The target is rubrerythrin from Desulfuromonadia, possibly a single domain of the protein. Its binding site is a largely helical surface, with an intervening loop, that mixes charged and nonpolar side chains. The binder is a nanobody, and each chain is numbered sequentially as shown. All structures and binding effects here are computed, and none has been checked by experiment.

Target sequence: MSIDLQQAIRNSIQTEKSAMDFYLAGAAYLKDQGARRMFELLAAEEREHAGHYYRIYQGTDIPSLEAFLDAPPDAGSSWLATMRRVIDDSFTEKEALELAMLKEKKLAEFLAGTAAQIADPAVREVFELNARETHNHYLLIEAEYARIMGMVDESDMDAFVRE

Starting nanobody: QVKLEESGGGSVQAGGSLRLSCAASGHTFSDAAFGWFRQVPGKEREGVARIIDEEDYKWYADSVRDRFTISQDNAKNTVYLQMNSLKLEDTAIYYCTLVADDPRNPGELTRVWGQGTQVTVSS

In silico complex, binder last:
């Protein structure tokens, strides 16, 4: 099965922009300082991931990656729309972290699947790298989620101590 | 305009079950965040369950986890709340709600509430 590699790269740049905007919107919503700082860090890492794709992108519709990433959020962004649908008075930080974990898990699986279809080793390595880093994002968020859940029961925080 | 119609409320003895339904009309809602909230008169409304079916995402309040199940039937634009092992403290008015992008104004959100349906649990 072959794919249009330049279109796949372009779509991935757009996804990283959407993920960056998602984390910035979530960071503005979160009240827990640790969770907020984590989302800000993840937004910065999405910029770096976009750079990985941009270096192998041959299209001309993004003359400056920084200008593209710094532009206002795209109204059609599915990541950002999903976060905005859950931000309100009735939503908890727990729900925001669960949504972030889900989005990262689904993206990591998608990128790994896409990498498996890429014959060009240089392009495949970029998708594989970003798939691994996306999975690491999931693990980071999962750890923060467990910490916040432990604030309800302090004994749950000890579950992460290696024995 | 989007409208939500709840049904399935009523009276039941503790330990019993009820299934609430919420039918949406007006728009395609595959990307909506549907939810159930409940309110005891004189108290703050609280979230009970939420589903974003497109994302394969479900959330439950700790007080109902493992007893309530939310689900969505996209063919009927309907969301359900299966409530098992009902307790006296589950007595409340249950409201269906959704949040979705407004198709006429992308990026703007629409939130809609149903009129509510009474659930009464007795000993």
């Amino acid at each position: 099965m072959s794919i249009d590699l330049q279109q796949a790269i372009r779509n991935s740049i757009q996804t990283e922009k959407s993920a960056m905007d998602f984390y910035l919107a979530g960071a503005a919503y979160l009240k827990d300082q640790g969770a907020r700082r984590m989302f800000e860090l993840l937004a910065a890492e999405e910029r770096e991931h976009a750079g990985h794709y941009y270096r192998i992108y041959q299209g001309t519709d993004i003359p400056s990656l920084e200008a593209f990433l710094d532009a206002p959020p795209d109204a059609g962004s599915s990541w950002l729309a999903t976060m905005r649908r859950v931000i309100d008075d009735s939503f908890t930080e727990k729900e925001a972290l669960e949504l972030a974990m889900l989005k990262e898990k689904k993206l990591a699986e998608f990128l790994a699947g896409t990498a498996a279809q890429i014959a060009d080793p240089a392009v495949r390595e970029v998708f594989e790298l970003n798939a691994r880093e996306t999975h690491n994002h999931y693990l980071l968020i999962e750890a923060e989620y467990a910490r916040i859940m432990g604030m309800v029961d302090e004994s749950d925080m000890d579950a992460f101590v290696r024995e | 305009q989007v409208k939500l119609e709840e049904s399935g409320g009523g009276s039941v003895q503790a330990g019993g079950s009820l299934r609430l339904s919420c039918a949406a009309s007006g728009h395609t809602f595959s990307d909506a965040a549907f939810g159930w909230f409940r309110q005891v008169p004189g108290k703050e409304r609280e979230g009970v369950a939420r589903i974003i079916d497109e994302e394969d995402y479900k959330w439950y309040a700790d007080s109902v986890r493992d007893r309530f199940t939310i689900s969505q039937d996209n063919a009927k634009n309907t969301v359900y709340l299966q409530m098992n092992s009902l307790k006296l403290e589950d007595t409340a008015i249950y409201y269906c709600t959704l949040v979705a992008d407004d198709p006429r104004n992308p990026g703007e959100l629409t939130r809609v509430w149903g009129q509510g349906t009474q659930v009464t649990v007795s000993s």

In this first baseline, the nanobody's CDR2 lies along the target helix running from Lys94 to Lys106, while CDR1 and CDR3 meet the target around Arg84, Arg85 and Asp88.

The first variant, Ala100Lys + Arg111Leu in CDR3, ranks lower than the baseline and is set aside. Leucine cannot keep the salt bridge from Arg111 to target Asp88, and lysine adds positive charge where alanine grazed target Arg85. Either could explain why no reliable binding pose emerges.

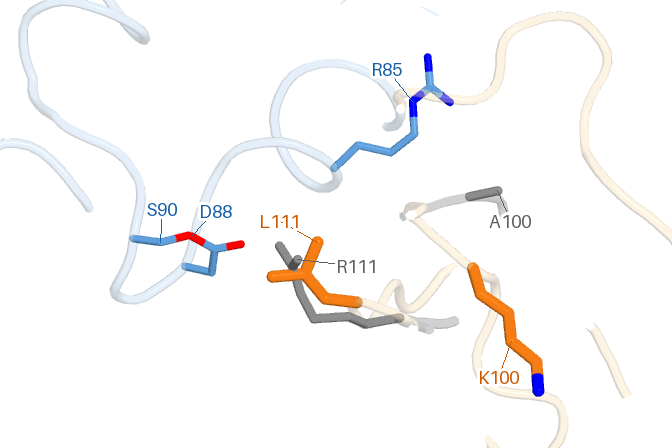
Arg111Leu and Ala100Lys are overlaid on the baseline pose near target Arg85, Asp88 and Ser90, with old side chains gray, new ones orange and target residues blue. Throughout, dashed lines are the polar contacts of just the one model drawn; only those that persist from model to model count as bonds in the text.

Pro106Arg + Leu109His, also in CDR3, ranks higher and becomes the baseline. Leucine rested against target Arg84, whereas histidine reaches both Arg84 and Arg85. Like the proline it replaces, Arg106 only skims the target. Elsewhere, nanobody Gly47 and Arg50 gain hydrogen bonds to target Ser90 and the Val86 backbone, respectively, so a small resettling of the interface may contribute.

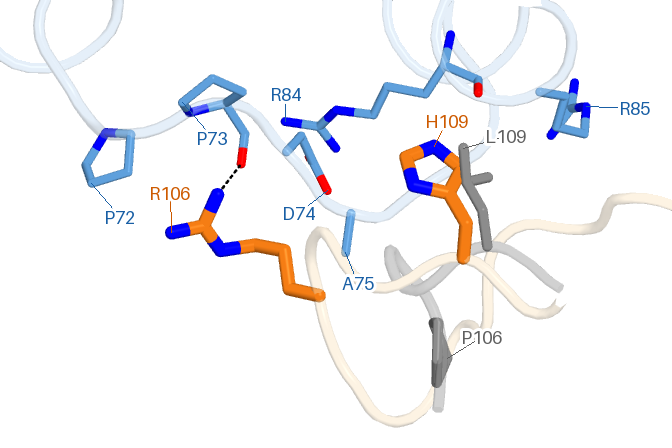
Leu109His and Pro106Arg appear with target Asp74, Ala75, Arg84 and Arg85.

Glu55Leu + Asp56Glu + Val99Leu + Arg106Glu is a far poorer predicted binder, with no dependable pose. The clearest loss is in CDR2, where Glu55 paired with target Lys103 and Lys106 and leucine offers no charge. Enlarging Val99 could also crowd target Arg85.

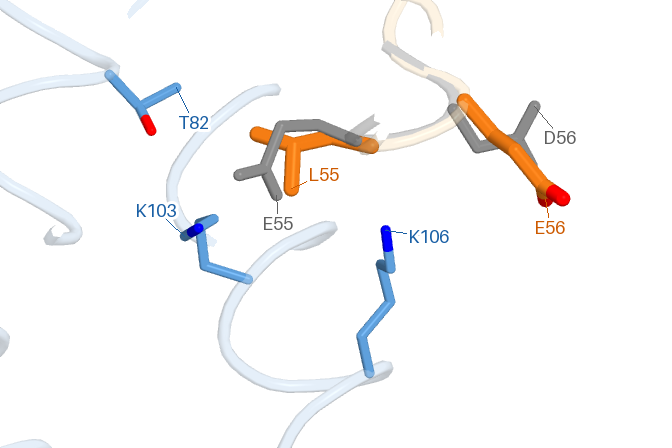
Glu55Leu and Asp56Glu are overlaid on the baseline pose beside target Thr82, Lys103 and Lys106.

With Asp31Gln + Ala33Phe + Arg50Tyr + His109Gln, the design ranks far lower and its placement becomes uncertain. Arg50 in CDR2 formed salt bridges with target Asp88 and Glu95, and Asp31 in CDR1 formed one with target Arg85. Neutral replacements forfeit these, while phenylalanine adds bulk where Ala33 fitted against that same arginine.

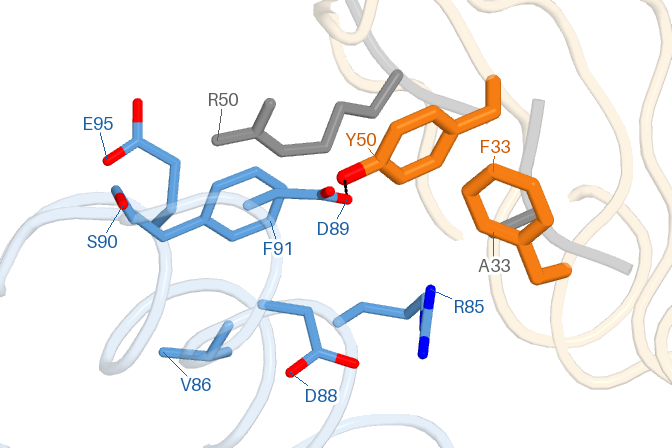
Arg50Tyr and Ala33Phe are shown with target Arg85, Val86, Asp88 and Glu95.

Asp31Pro + Ile52Pro + Tyr57Val + Arg111Lys is predicted to impair binding severely, leaving no credible pose. Prolines restrict the backbone and cannot donate its usual hydrogen bond, and here they replace residues touching target Arg85 and Val86. Valine also has less reach than Tyr57, which lay against target Leu99 and Leu102.

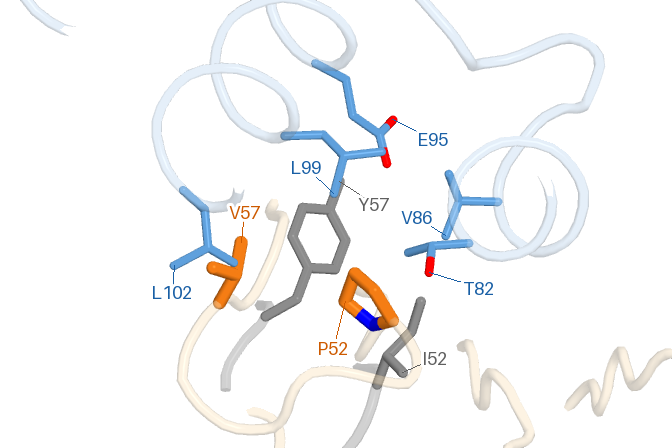
Tyr57Val and Ile52Pro are overlaid on the baseline pose near target Val86, Glu95, Leu99 and Leu102.

The CDR3 pair Gly107Ser + Glu108Arg ranks far lower, without a settled pose. Gly107 merely brushed target Arg84 and Glu108 had no persistent partner, so lost contacts explain little. Reversing a charge near the target's arginines may be unfavorable.

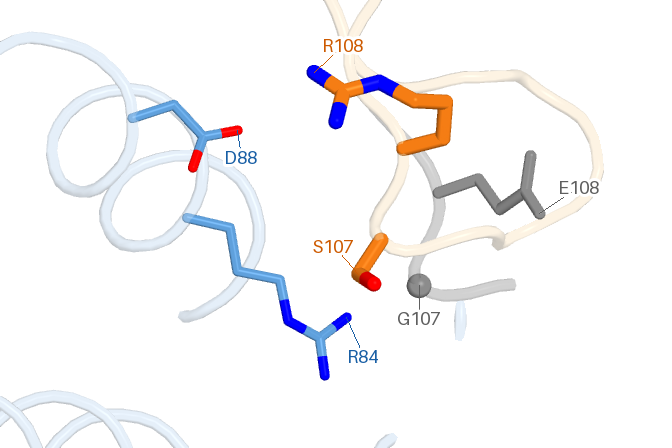
Gly107Ser and Glu108Arg appear with target Arg84 and Asp88.

Tyr57Phe + Glu108Arg makes a much poorer predicted binder, again with no reliable placement. Phenylalanine keeps the ring but loses the hydroxyl that can hydrogen-bond to target Glu95. Suspicion falls on Glu108Arg, which this variant shares with the previous one.

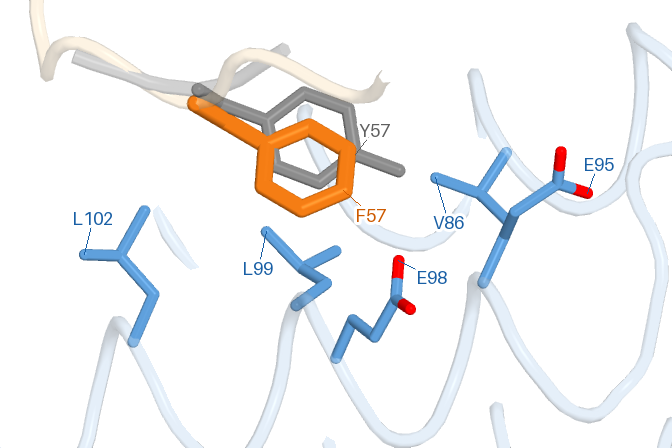
Tyr57Phe is shown among target Glu95, Glu98, Leu99 and Leu102.

Asp31Trp + Asp56Trp + Tyr57Pro + Arg106Trp falls far below the baseline in rank, and its pose is unresolved. The mutations remove the salt bridge to target Arg85 and the ring against target Leu99 and Leu102. The bulky tryptophans may also be hard to accommodate.

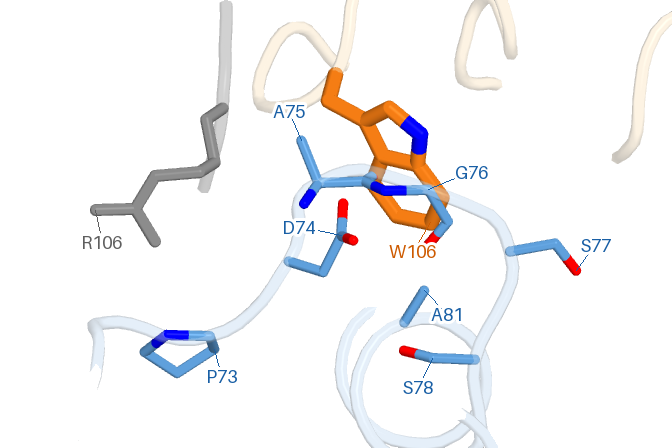
Arg106Trp is overlaid on the baseline pose along target Pro73 to Ser78.

Asp53Pro + Tyr57Phe in CDR2 leaves the ranking essentially unchanged and is not carried forward. Position 53 has no lasting target contact before or after. Phe57 gives up the hydrogen bond to target Glu95 but lies against Glu95, Glu98, Leu99 and Leu102, suggesting that the hydroxyl is dispensable when the ring remains.

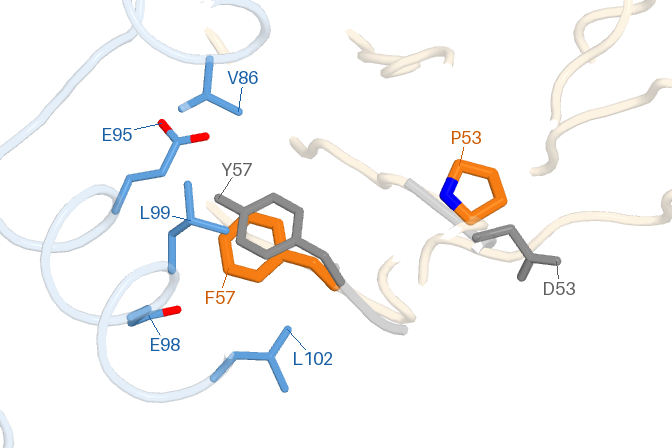
Tyr57Phe and Asp53Pro appear with target Glu95, Glu98, Leu99 and Leu102.

For Tyr57Val + Arg111Met, predicted binding is far worse and no convincing pose is found. Valine is probably too short to cover the target's leucines as tyrosine did, and uncharged methionine cannot form a salt bridge with target Asp88. The two effects cannot be separated.

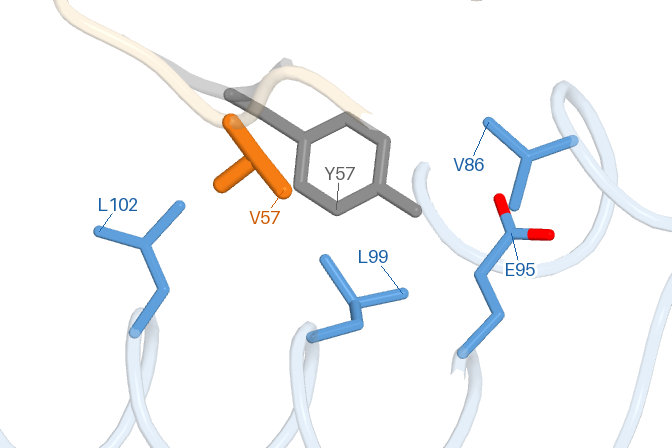
Tyr57Val is overlaid on the baseline pose near target Glu95, Leu99 and Leu102.

Asp56Ser + Asp101Leu ranks much lower, with the nanobody's position left in doubt. Both aspartates made only glancing contacts, Asp56 with target Leu102 and Lys106, and Asp101 with target Ala75 and Arg85. Removing negative charge near these basic residues may matter more than such light contact suggests.

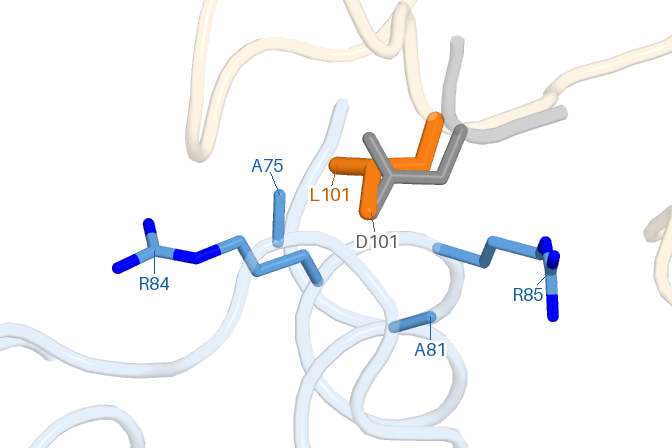
Asp101Leu is shown with target Ala75, Arg84 and Arg85.

Asp56Gly + Tyr57Phe + Gly107Ser + Arg111Lys is predicted to improve binding, and all four mutations enter the baseline. Phe57 again trades a hydrogen bond for broad contact with the target helix, and Lys111 preserves the salt bridge to target Asp88. Gly56 and Ser107 touch the target only lightly, and no single mutation can be credited.

This result also clarifies earlier ones. With Gly107Ser and Tyr57Phe both tolerated, Glu108Arg is the likely liability in the pairs containing it. Position 56 can evidently do without its charge, which casts suspicion on Asp101Leu.

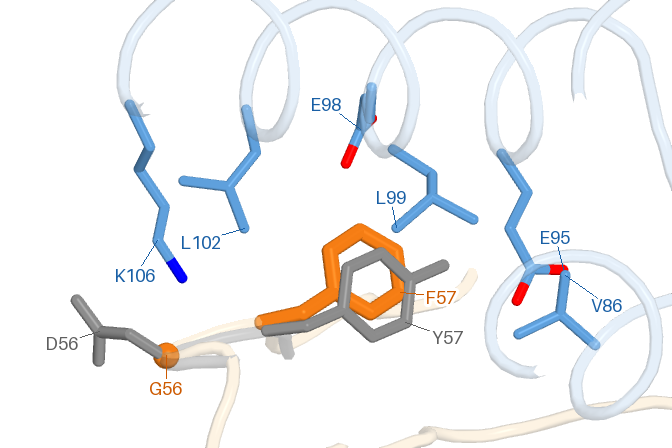
Tyr57Phe and Asp56Gly appear with target Glu95, Glu98, Leu99, Leu102 and Lys106.

Arg106Phe + Ser107Thr ranks far below this new baseline and yields no trustworthy pose. The replaced CDR3 residues only grazed target Ala75 and Arg84, so contacts offer little explanation. An aromatic ring or a branched side chain may disturb the loop's shape.

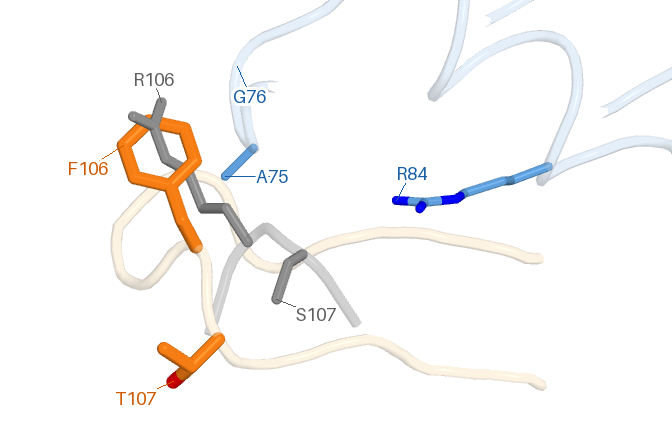
Arg106Phe and Ser107Thr are overlaid on the baseline pose beside target Ala75, Gly76 and Arg84.

Val99Thr + His109Val in CDR3 is a better predicted binder and takes over as the baseline. Threonine, similar in shape to valine, stays against target Arg85 while adding a hydroxyl in polar surroundings. His109 had only slight contact with target Arg84 in the preceding baseline, whereas valine sits firmly against it. A closer fit to the arginines plausibly underlies the gain.

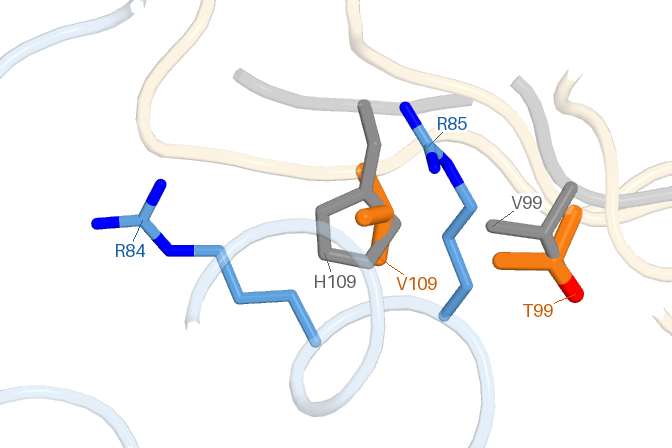
His109Val and Val99Thr are shown with target Arg84 and Arg85.

Asp31Thr + Phe34Val in CDR1 ranks about level with the baseline, which is retained. Thr31 loses the salt bridge and side-chain packing with target Arg85 but keeps the backbone hydrogen bond, and position 34 makes no regular contact. Nanobody Ile52 and Val109 gain contacts with target Val86 and Arg85, respectively, perhaps compensating.

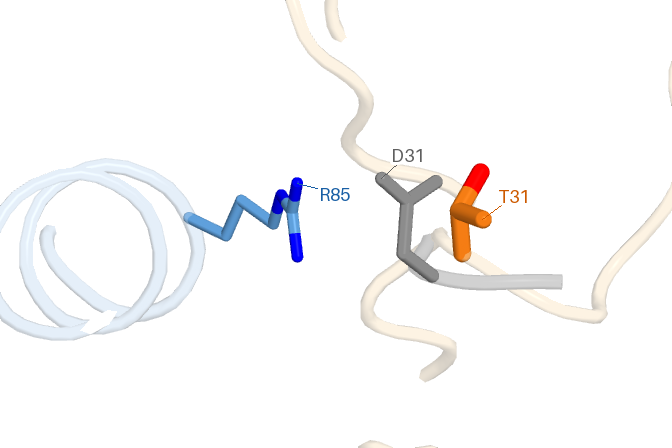
Asp31Thr appears with target Arg85.

Ser30Asn + Asn105Asp is predicted to impair binding greatly, and no firm pose results. Neither original residue, in CDR1 and CDR3 respectively, had a stable target contact, so the contacts do not explain the decline.

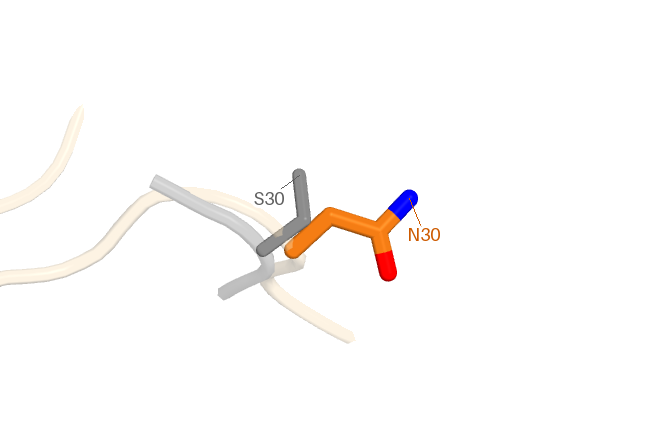
Ser30Asn is overlaid on the baseline pose, with no target residue close enough to draw.

The best design overall carries Asp56Gly + Tyr57Phe + Val99Thr + Pro106Arg + Gly107Ser + Leu109Val + Arg111Lys. It ranks far higher than the starting nanobody, and its interface is modeled with confidence.

Final nanobody: QVKLEESGGGSVQAGGSLRLSCAASGHTFSDAAFGWFRQVPGKEREGVARIIDEEGFKWYADSVRDRFTISQDNAKNTVYLQMNSLKLEDTAIYYCTLTADDPRNRSEVTKVWGQGTQVTVSS

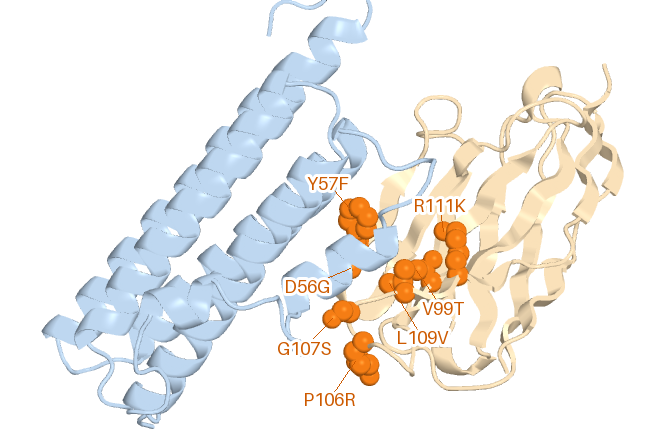
The final complex shows the target in pale blue and the nanobody in pale orange, with side chains that differ from the start as orange spheres.

For this target, the predictions favor matched charges around an aromatic contact. Nanobody Arg50 pairs with target Asp88 and Glu95, and either lysine or arginine at 111 also engages Asp88. Nanobody Glu55 meets target Lys103 and Lys106, while framework Asp62 and Arg65 pair with target Lys94 and Glu98. A ring at nanobody position 57, with or without a hydroxyl, covers target Leu99 and Leu102, and nanobody Trp59 rests on target Glu95.

Against target Arg84 and Arg85, the models favor compact side chains such as Ala33, Thr99 and Val109, along with a backbone hydrogen bond from Ser107. Nanobody Asp31 and Asp101 both form salt bridges with Arg85, although the charge at 31 appears optional.

The predictions argue against neutralizing nanobody positions 50, 55, 101 or 111, removing the ring at 57, placing arginine at 108, or crowding the target's arginines. These cautions are inferred from combined mutations, and even loop positions with no apparent contact cannot be assumed free to change.